A tyrosine on a strand of the target, a bacterial MqsA family antitoxin from a type II toxin-antitoxin system, lay against two hydrophobic side chains of the starting nanobody's CDR3. That loop also reached a target helix and a neighboring strand, while CDR2 and the framework met the target's N-terminal loop. All structures and binding outcomes here were computed, and none came from an assay.

Target sequence: MECVICKHGTTRSDFVTVTLERDNFIVILKQVPADICQNCGEYYLSESVTAEVLQKAEDAVNKGAEVEIIRYVA

Starting nanobody: EVQLQASGGGLVQAGGSLRLSCAASGSNITIIAHAWYRQSPGKERELVAKSHGGITDYADSVKGRFTISNDAAKNTVDLQMNSLKPEDTAVYYCNALIRDDTEFGVLRVMVWGQGTQVTVSS

Computed backbone of the complex, before any changes:
């Protein structure tokens, strides 16, 4: 698929690490599925992956952890 | 949750015009970049138009006839199609890169709308 940011880039499916912060909370999600532009290196999450990422982050905050590292698939 | 809702397709005679629209829904979102693709039966999906940072690009087959735009106040992306030809018959898909300002920070979300059929008769 052509990258919407750059004229000549194509994207491929891969996995990325997403780091999220809120107040004193840090949540690191590893192996998050994403599309990555092979030309510019930008990554993009799908709408469903984004919803899951945010839910996992909210769950971590609700457990009271200040720093948590989560595998997306786990 | 960020979603794109497509509208505006249909049947039109050659030489006519249609305006396709996709509305983005969600709280605290901004459209960063957007594109329209189309797919005819038996062919691969092809890029029709894209826009990022005020810079637009069009497939050669539609230059001068199609105009891509967006309305930041309404969070819509549009494709104005003029001087339509039978060869423009296809399912059209909108695609947008959206900045989602969440309580956990900024995420970049790639969203696709559902296809909308455009049929141009002779």
């Amino acid at each position: 698929m052509e990258c919407v940011i750059c004229k000549h880039g194509t994207t491929r499916s891969d996995f990325v690490t997403v780091t999220l912060e809120r107040d004193n909370f840090i949540v690191i999600l590893k192996q998050v599925p994403a599309d990555i532009c092979q030309n510019c290196g930008e990554y993009y999450l799908s709408e469903s992956v984004t919803a899951e990422v945010l839910q996992k982050a909210e769950d971590a905050v609700n457990k009271g952890a200040e720093v948590e590292i989560i595998r997306y698939v786990a | 949750e960020v979603q794109l809702q497509a509208s505006g397709g249909g049947l039109v005679q050659a030489g006519g015009s249609l305006r396709l629209s996709c509305a983005a829904s969600g709280s605290n979102i901004t459209i960063i970049a957007h594109a329209w693709y189309r797919q005819s039966p038996g062919k691969e999906r092809e890029l029709v138009a894209k826009s990022h940072g005020g810079i637009t690009d069009y497939a050669d087959s539609v230059k001068g006839r199609f105009t891509i735009s967006n309305d930041a106040a309404k969070n819509t992306v549009d494709l104005q199609m003029n001087s339509l030809k039978p060869e423009d018959t296809a399912v059209y898909y909108c695609n947008a890169l959206i900045r989602d300002d969440t309580e956990f920070g900024v995420l970049r979300v790639m969203v696709w709308g559902q296809g909308t059929q455009v049929t141009v008769s002779s």

Numbering is sequential along each chain, not by an antibody scheme. Every replacement was in the binder, and each trial was built on and compared with the reference, the best design up to that point.

Trial 1 made L107F in CDR3, where the leucine rested on target L20 and L54. The model said this greatly weakened the interface. No reliable pose emerged, so the idea that the larger ring did not fit remained an inference.

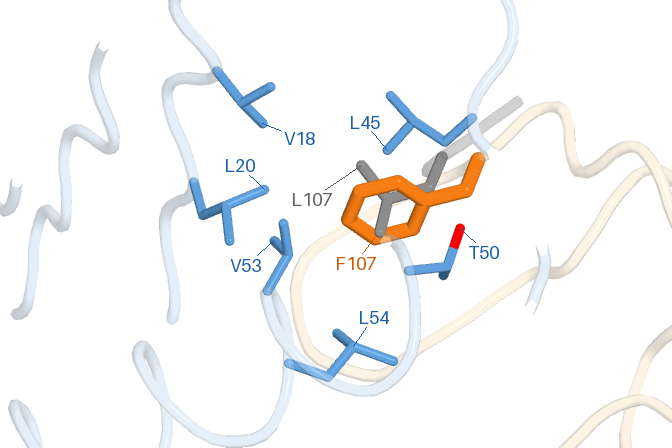
L107F with target V18, L20, L45, T50, V53 and L54, showing the old side chain in gray, the new one in orange and the target residues in blue. In every panel, a dashed line is a polar contact in that particular model; some don't hold up in repeat predictions, and the text doesn't count them.

Trial 2 made V109T, at a CDR3 valine lying against target helix residues E47 and T50. With this replacement, the binder was predicted to bind about equally well. Threonine, similar in shape to valine, kept both contacts and added a hydrogen bond to target T50, perhaps only repaying the cost of taking its hydroxyl out of water. It was not kept.

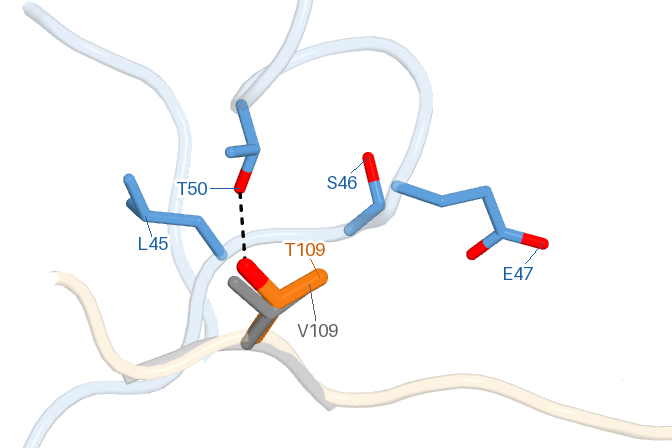
V109T with target L45, S46, E47 and T50.

Trial 3 combined D57N/V109T. The CDR2 aspartate had leaned on target K7, and the valine on target E47 and T50. The computed effect was to leave binding about as it was. N57 only grazed the lysine and T109 again hydrogen-bonded to target T50, suggesting that the aspartate's charge mattered little. The starting design remained the reference.

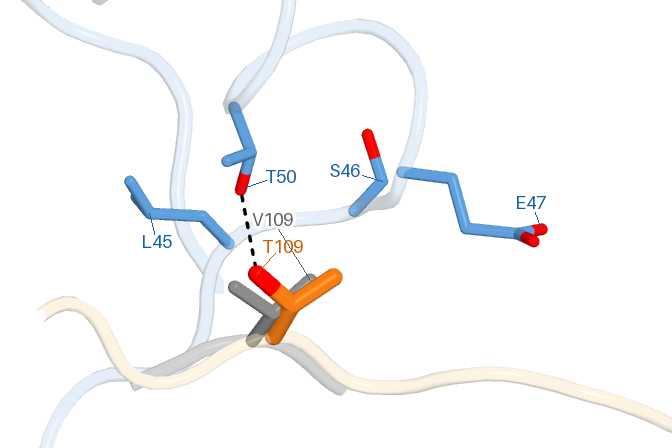
The V109T replacement beside target L45, S46, E47 and T50.

Trial 4 made D100F, at a CDR3 aspartate that hardly reached target T50. The variant's predicted grip tightened. The phenyl ring settled on target T50 and L54, probably covering nonpolar helix surface that a short, charged side chain could not use. D100F entered the reference.

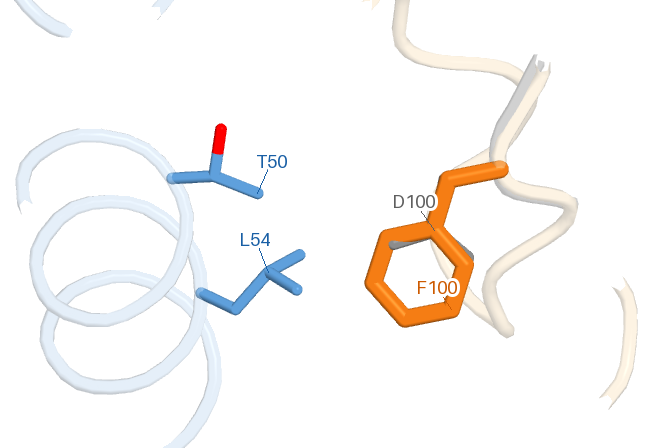
D100F with target T50 and L54.

Trial 5 made L107F on this new reference, in which the leucine touched target L54. The variant behaved in the model as a severely compromised binder and was dropped. It had no dependable pose, so F100 evidently did not suffice to accommodate a ring at 107.

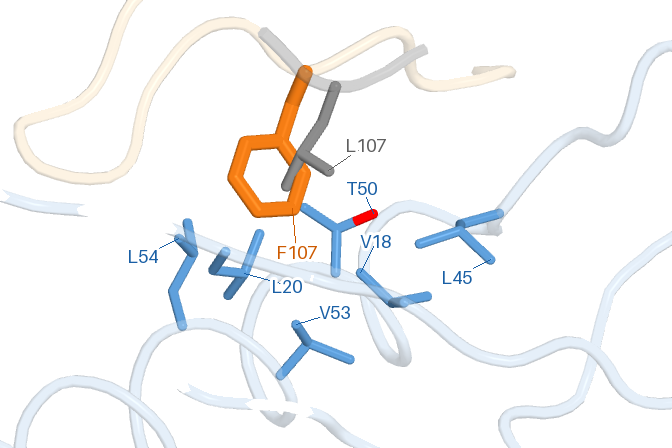
L107F among target V18, L20, L45, T50, V53 and L54.

Trial 6 paired E103G/V109T. The CDR3 glutamate had formed a salt bridge with target R22 while sitting near the like charge of target E58, and the valine had touched target E47 and T50. The model said the pair weakened the interface sharply, and it was discarded. The complex could not be placed with confidence. A lost salt bridge or a floppier loop may have contributed, but the trial did not separate the replacements.

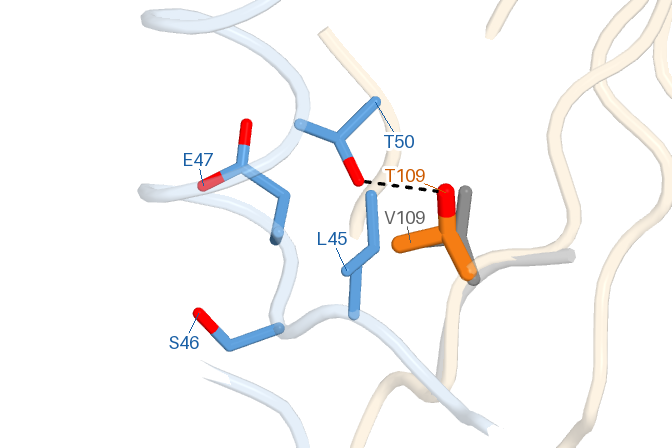
V109T shown against target L45, S46, E47 and T50.

Trial 7 made D57T/F104Y/R108S. Binder D57 lay near the like-charged target E2. In CDR3, F104 nestled among target L20, R22, A57, E58 and V61, while R108 made a salt bridge to target E42 and a backbone hydrogen bond with target L45. With these replacements, the binder was expected to bind far worse, and none was kept. No trustworthy pose resulted. A hydroxyl in a largely nonpolar pocket and the removal of a charge pair were both plausible causes.

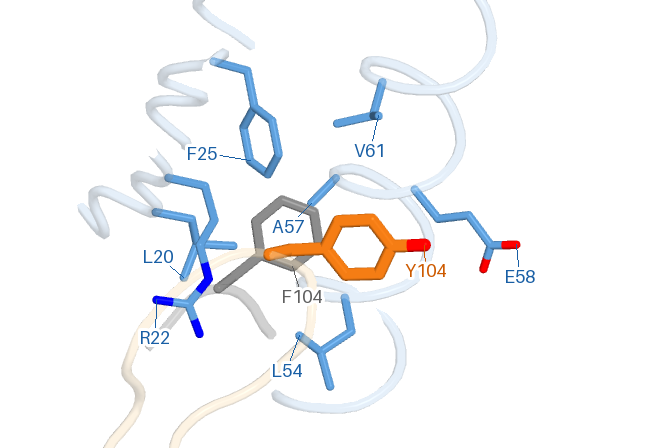
F104Y with target L20, R22, F25, L54, A57, E58 and V61.

Trial 8 made V109T alone, now with F100 present and the valine still against target E47 and T50. The predicted effect was to weaken binding, so the reference stood. T109 hydrogen-bonded to target T50 and to the backbone of target L45, S46 and E47, and binder L47 and E103 gained contact with target E2 and R22, respectively. However, binder R108 lost its backbone bond to target L45. The loop may have shifted to satisfy the hydroxyl, at a cost the new bonds did not cover.

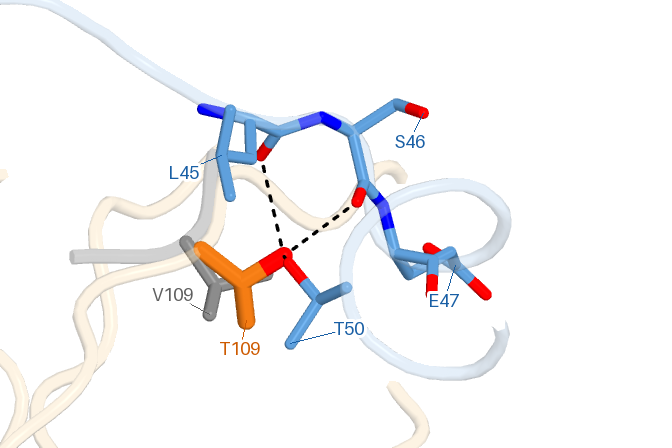
V109T next to target L45, S46, E47 and T50.

Trial 9 made H52Y in CDR2, where histidine lay on target I5 and hydrogen-bonded to its backbone. The modelled grip neither tightened nor loosened appreciably. Tyrosine kept the packing without the hydrogen bond, suggesting that either ring could serve. The histidine stayed.

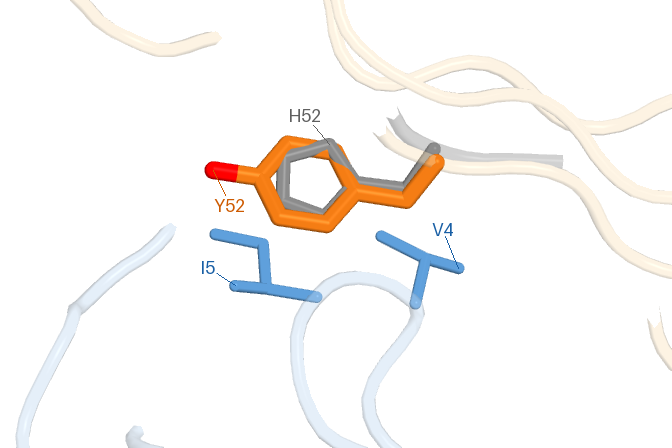
H52Y with target V4 and I5.

Trial 10 made T102N, at a CDR3 threonine resting on target L54. The variant was predicted to be a compromised binder and was set aside. Asparagine scarcely met the leucine, probably because its polar amide was a poorer partner than the compact threonine.

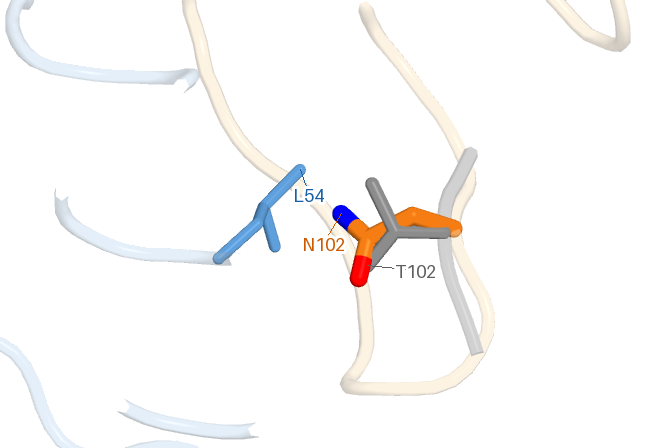
T102N with target L54.

Trial 11 made F100Y/E103G/R108S, changing the ring on target T50 and L54 and the salt-bridge partners of target R22 and E42. The model said the set greatly weakened the interface, and the reference was unchanged. There was no credible pose to inspect. Losing both charge pairs was a possible cause, though no single replacement could be blamed.

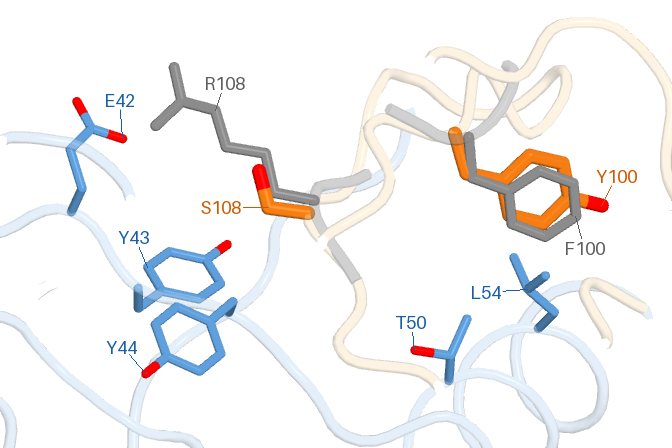
R108S and F100Y with target E42, Y43, Y44, T50 and L54.

Trial 12 combined L107F/V109T, where leucine touched target L54 and valine touched target E47 and T50. With both made, the binder was predicted to bind better. F107 spread over target L20, T50 and L54, and T109 bonded to target T50 and the backbone of target L45, S46 and E47. The other contact changes of trial 8 recurred, and binder K50 gained a bond to the backbone of target K7. Each replacement alone had hurt this same reference, so the benefit depended on the pair. Perhaps threonine held the loop where the ring could fit. Both were carried forward.

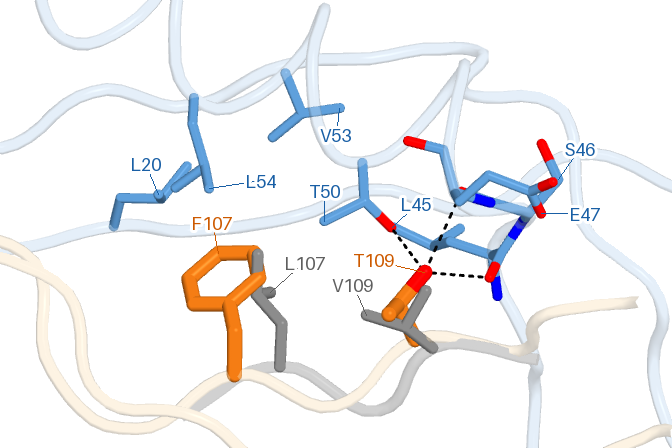
V109T and L107F with target L20, L45, S46, E47, T50, V53 and L54.

Trial 13 made I98L/E103G in CDR3. The isoleucine had no lasting target contact, while the glutamate lay against target R22 in a salt bridge, close to target E58. The computed effect was to weaken binding greatly, and neither was kept. Without a reliable pose, altered loop shape could not be told apart from the lost charge pair as a cause.

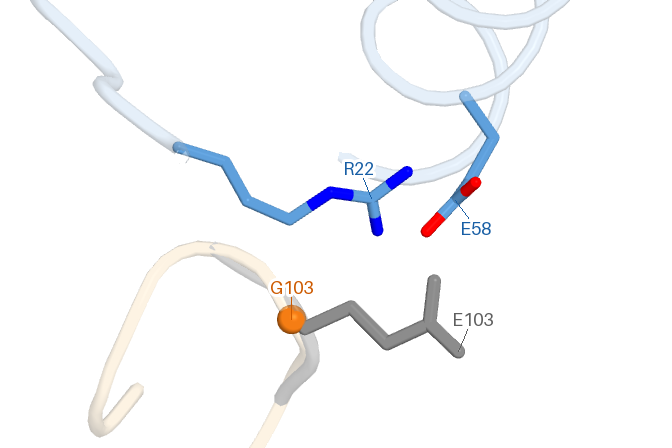
E103G with target R22 and E58.

Trial 14 made D57N/T102S/E103G. The aspartate had brushed target K7, the threonine had touched target L54, and the glutamate had paired with target R22 near E58. The predicted grip tightened, and all three joined the reference. N57 still brushed the lysine, S102 kept the leucine contact, and G103 only skimmed the arginine. The salt bridge was therefore dispensable in this setting. Relief of repulsion from target E58 may have helped, but the contacts did not explain why glycine was tolerated here and its earlier combinations failed.

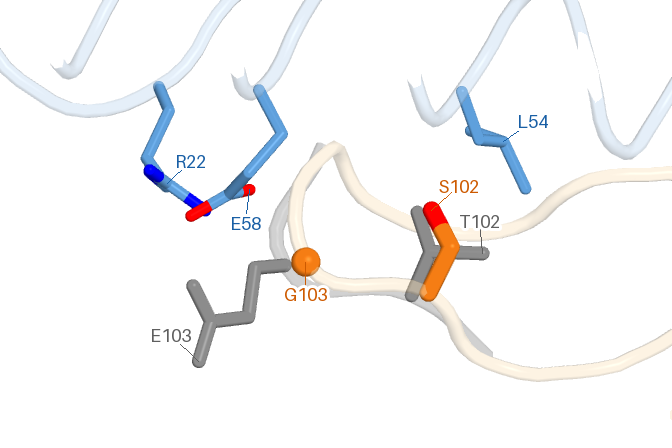
E103G and T102S with target R22, L54 and E58.

Trial 15 made M110V. This CDR3 methionine lay on target V4 and Y44, and its backbone paired with that of target L45 and E47. The variant behaved in the model as a badly compromised binder and was not kept. It gave no convincing pose. A short, branched valine probably could not reach across the surface that methionine covered.

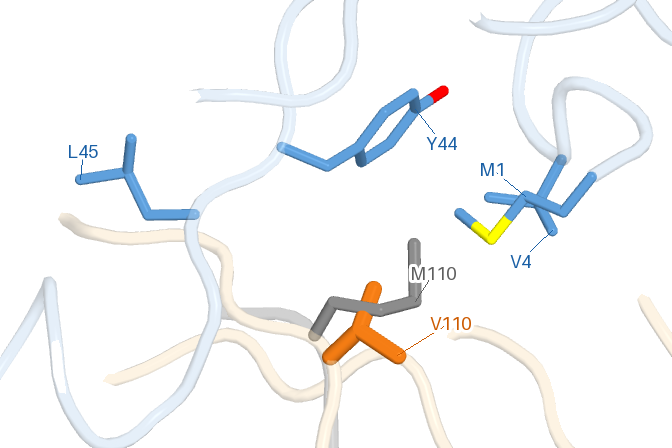
M110V with target M1, V4, Y44 and L45.

Trial 16 made V106P, at a CDR3 position with no persistent target contact. The model said this strengthened the interface. Proline also stayed clear of the target, but the adjacent F107 gained contacts with target V18 and L45. Restricting the backbone may have seated that ring more deeply. V106P was carried forward.

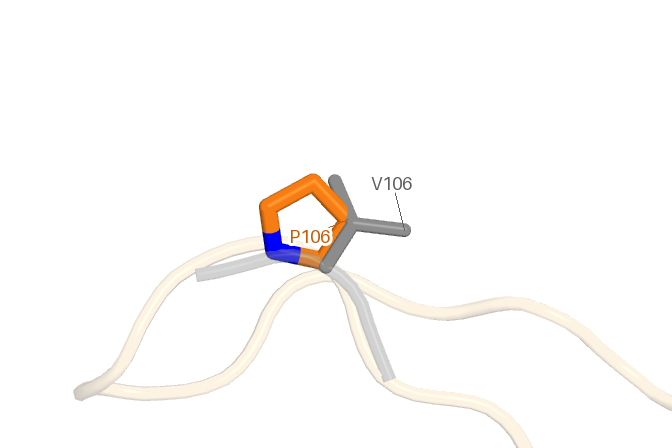
V106P, with no target residue close enough to be drawn.

Trial 17 made F100Y/F107L/T109V. Binder F100 had covered target T50 and L54, F107 had touched those and target V18, L20 and L45, and T109 had bonded to target T50 and the nearby backbone. With these replacements, the binder was predicted to bind far worse, so the reference stood. Y100 and L107 touched only target L54, and V109 lay on target E47 and T50 without the hydroxyl's bonds. Binder R108 regained its backbone bond to target L45, but framework Y37 and L47 lost their hold on the target's N-terminus. Undoing the cooperative pair probably contributed, although F100Y was never tested alone.

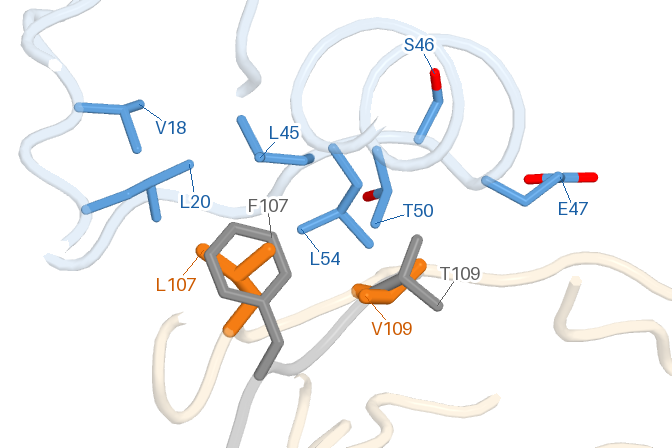
F107L and T109V with target V18, L20, L45, S46, E47, T50 and L54.

The best design overall came from trial 16 and carried D57N/D100F/T102S/E103G/V106P/L107F/V109T. It was predicted to bind far better than the start, with a confidently modelled interface.

Final nanobody: EVQLQASGGGLVQAGGSLRLSCAASGSNITIIAHAWYRQSPGKERELVAKSHGGITNYADSVKGRFTISNDAAKNTVDLQMNSLKPEDTAVYYCNALIRFDSGFGPFRTMVWGQGTQVTVSS

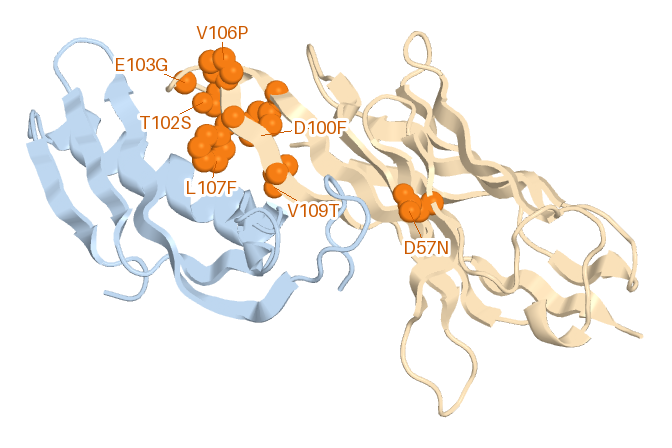
The whole final complex, with the target in pale blue, the binder in pale orange and the side chains that differ from the start as orange spheres.

The predictions favored a CDR3 that covered the target's nonpolar helix and strand surface with phenylalanines: binder F100 on target T50 and L54, F104 among target L20, A57 and V61, and F107 reaching target V18 and L45. F107 was favored only together with T109, which bonded to the target backbone, and proline at 106 extended its contacts. The favored binder also kept a long hydrophobic side chain at 110 against target V4 and Y44, arginine at 108 opposite target E42, and small residues at 102 and 103, adopted together with N57. Binder Y37, K50 and a ring at 52 held the target's N-terminal loop. The predictions argued against valine at 110, asparagine at 102, introducing F107 or T109 without the other and, less certainly, the combinations that put tyrosine at 100 or 104 or removed R108.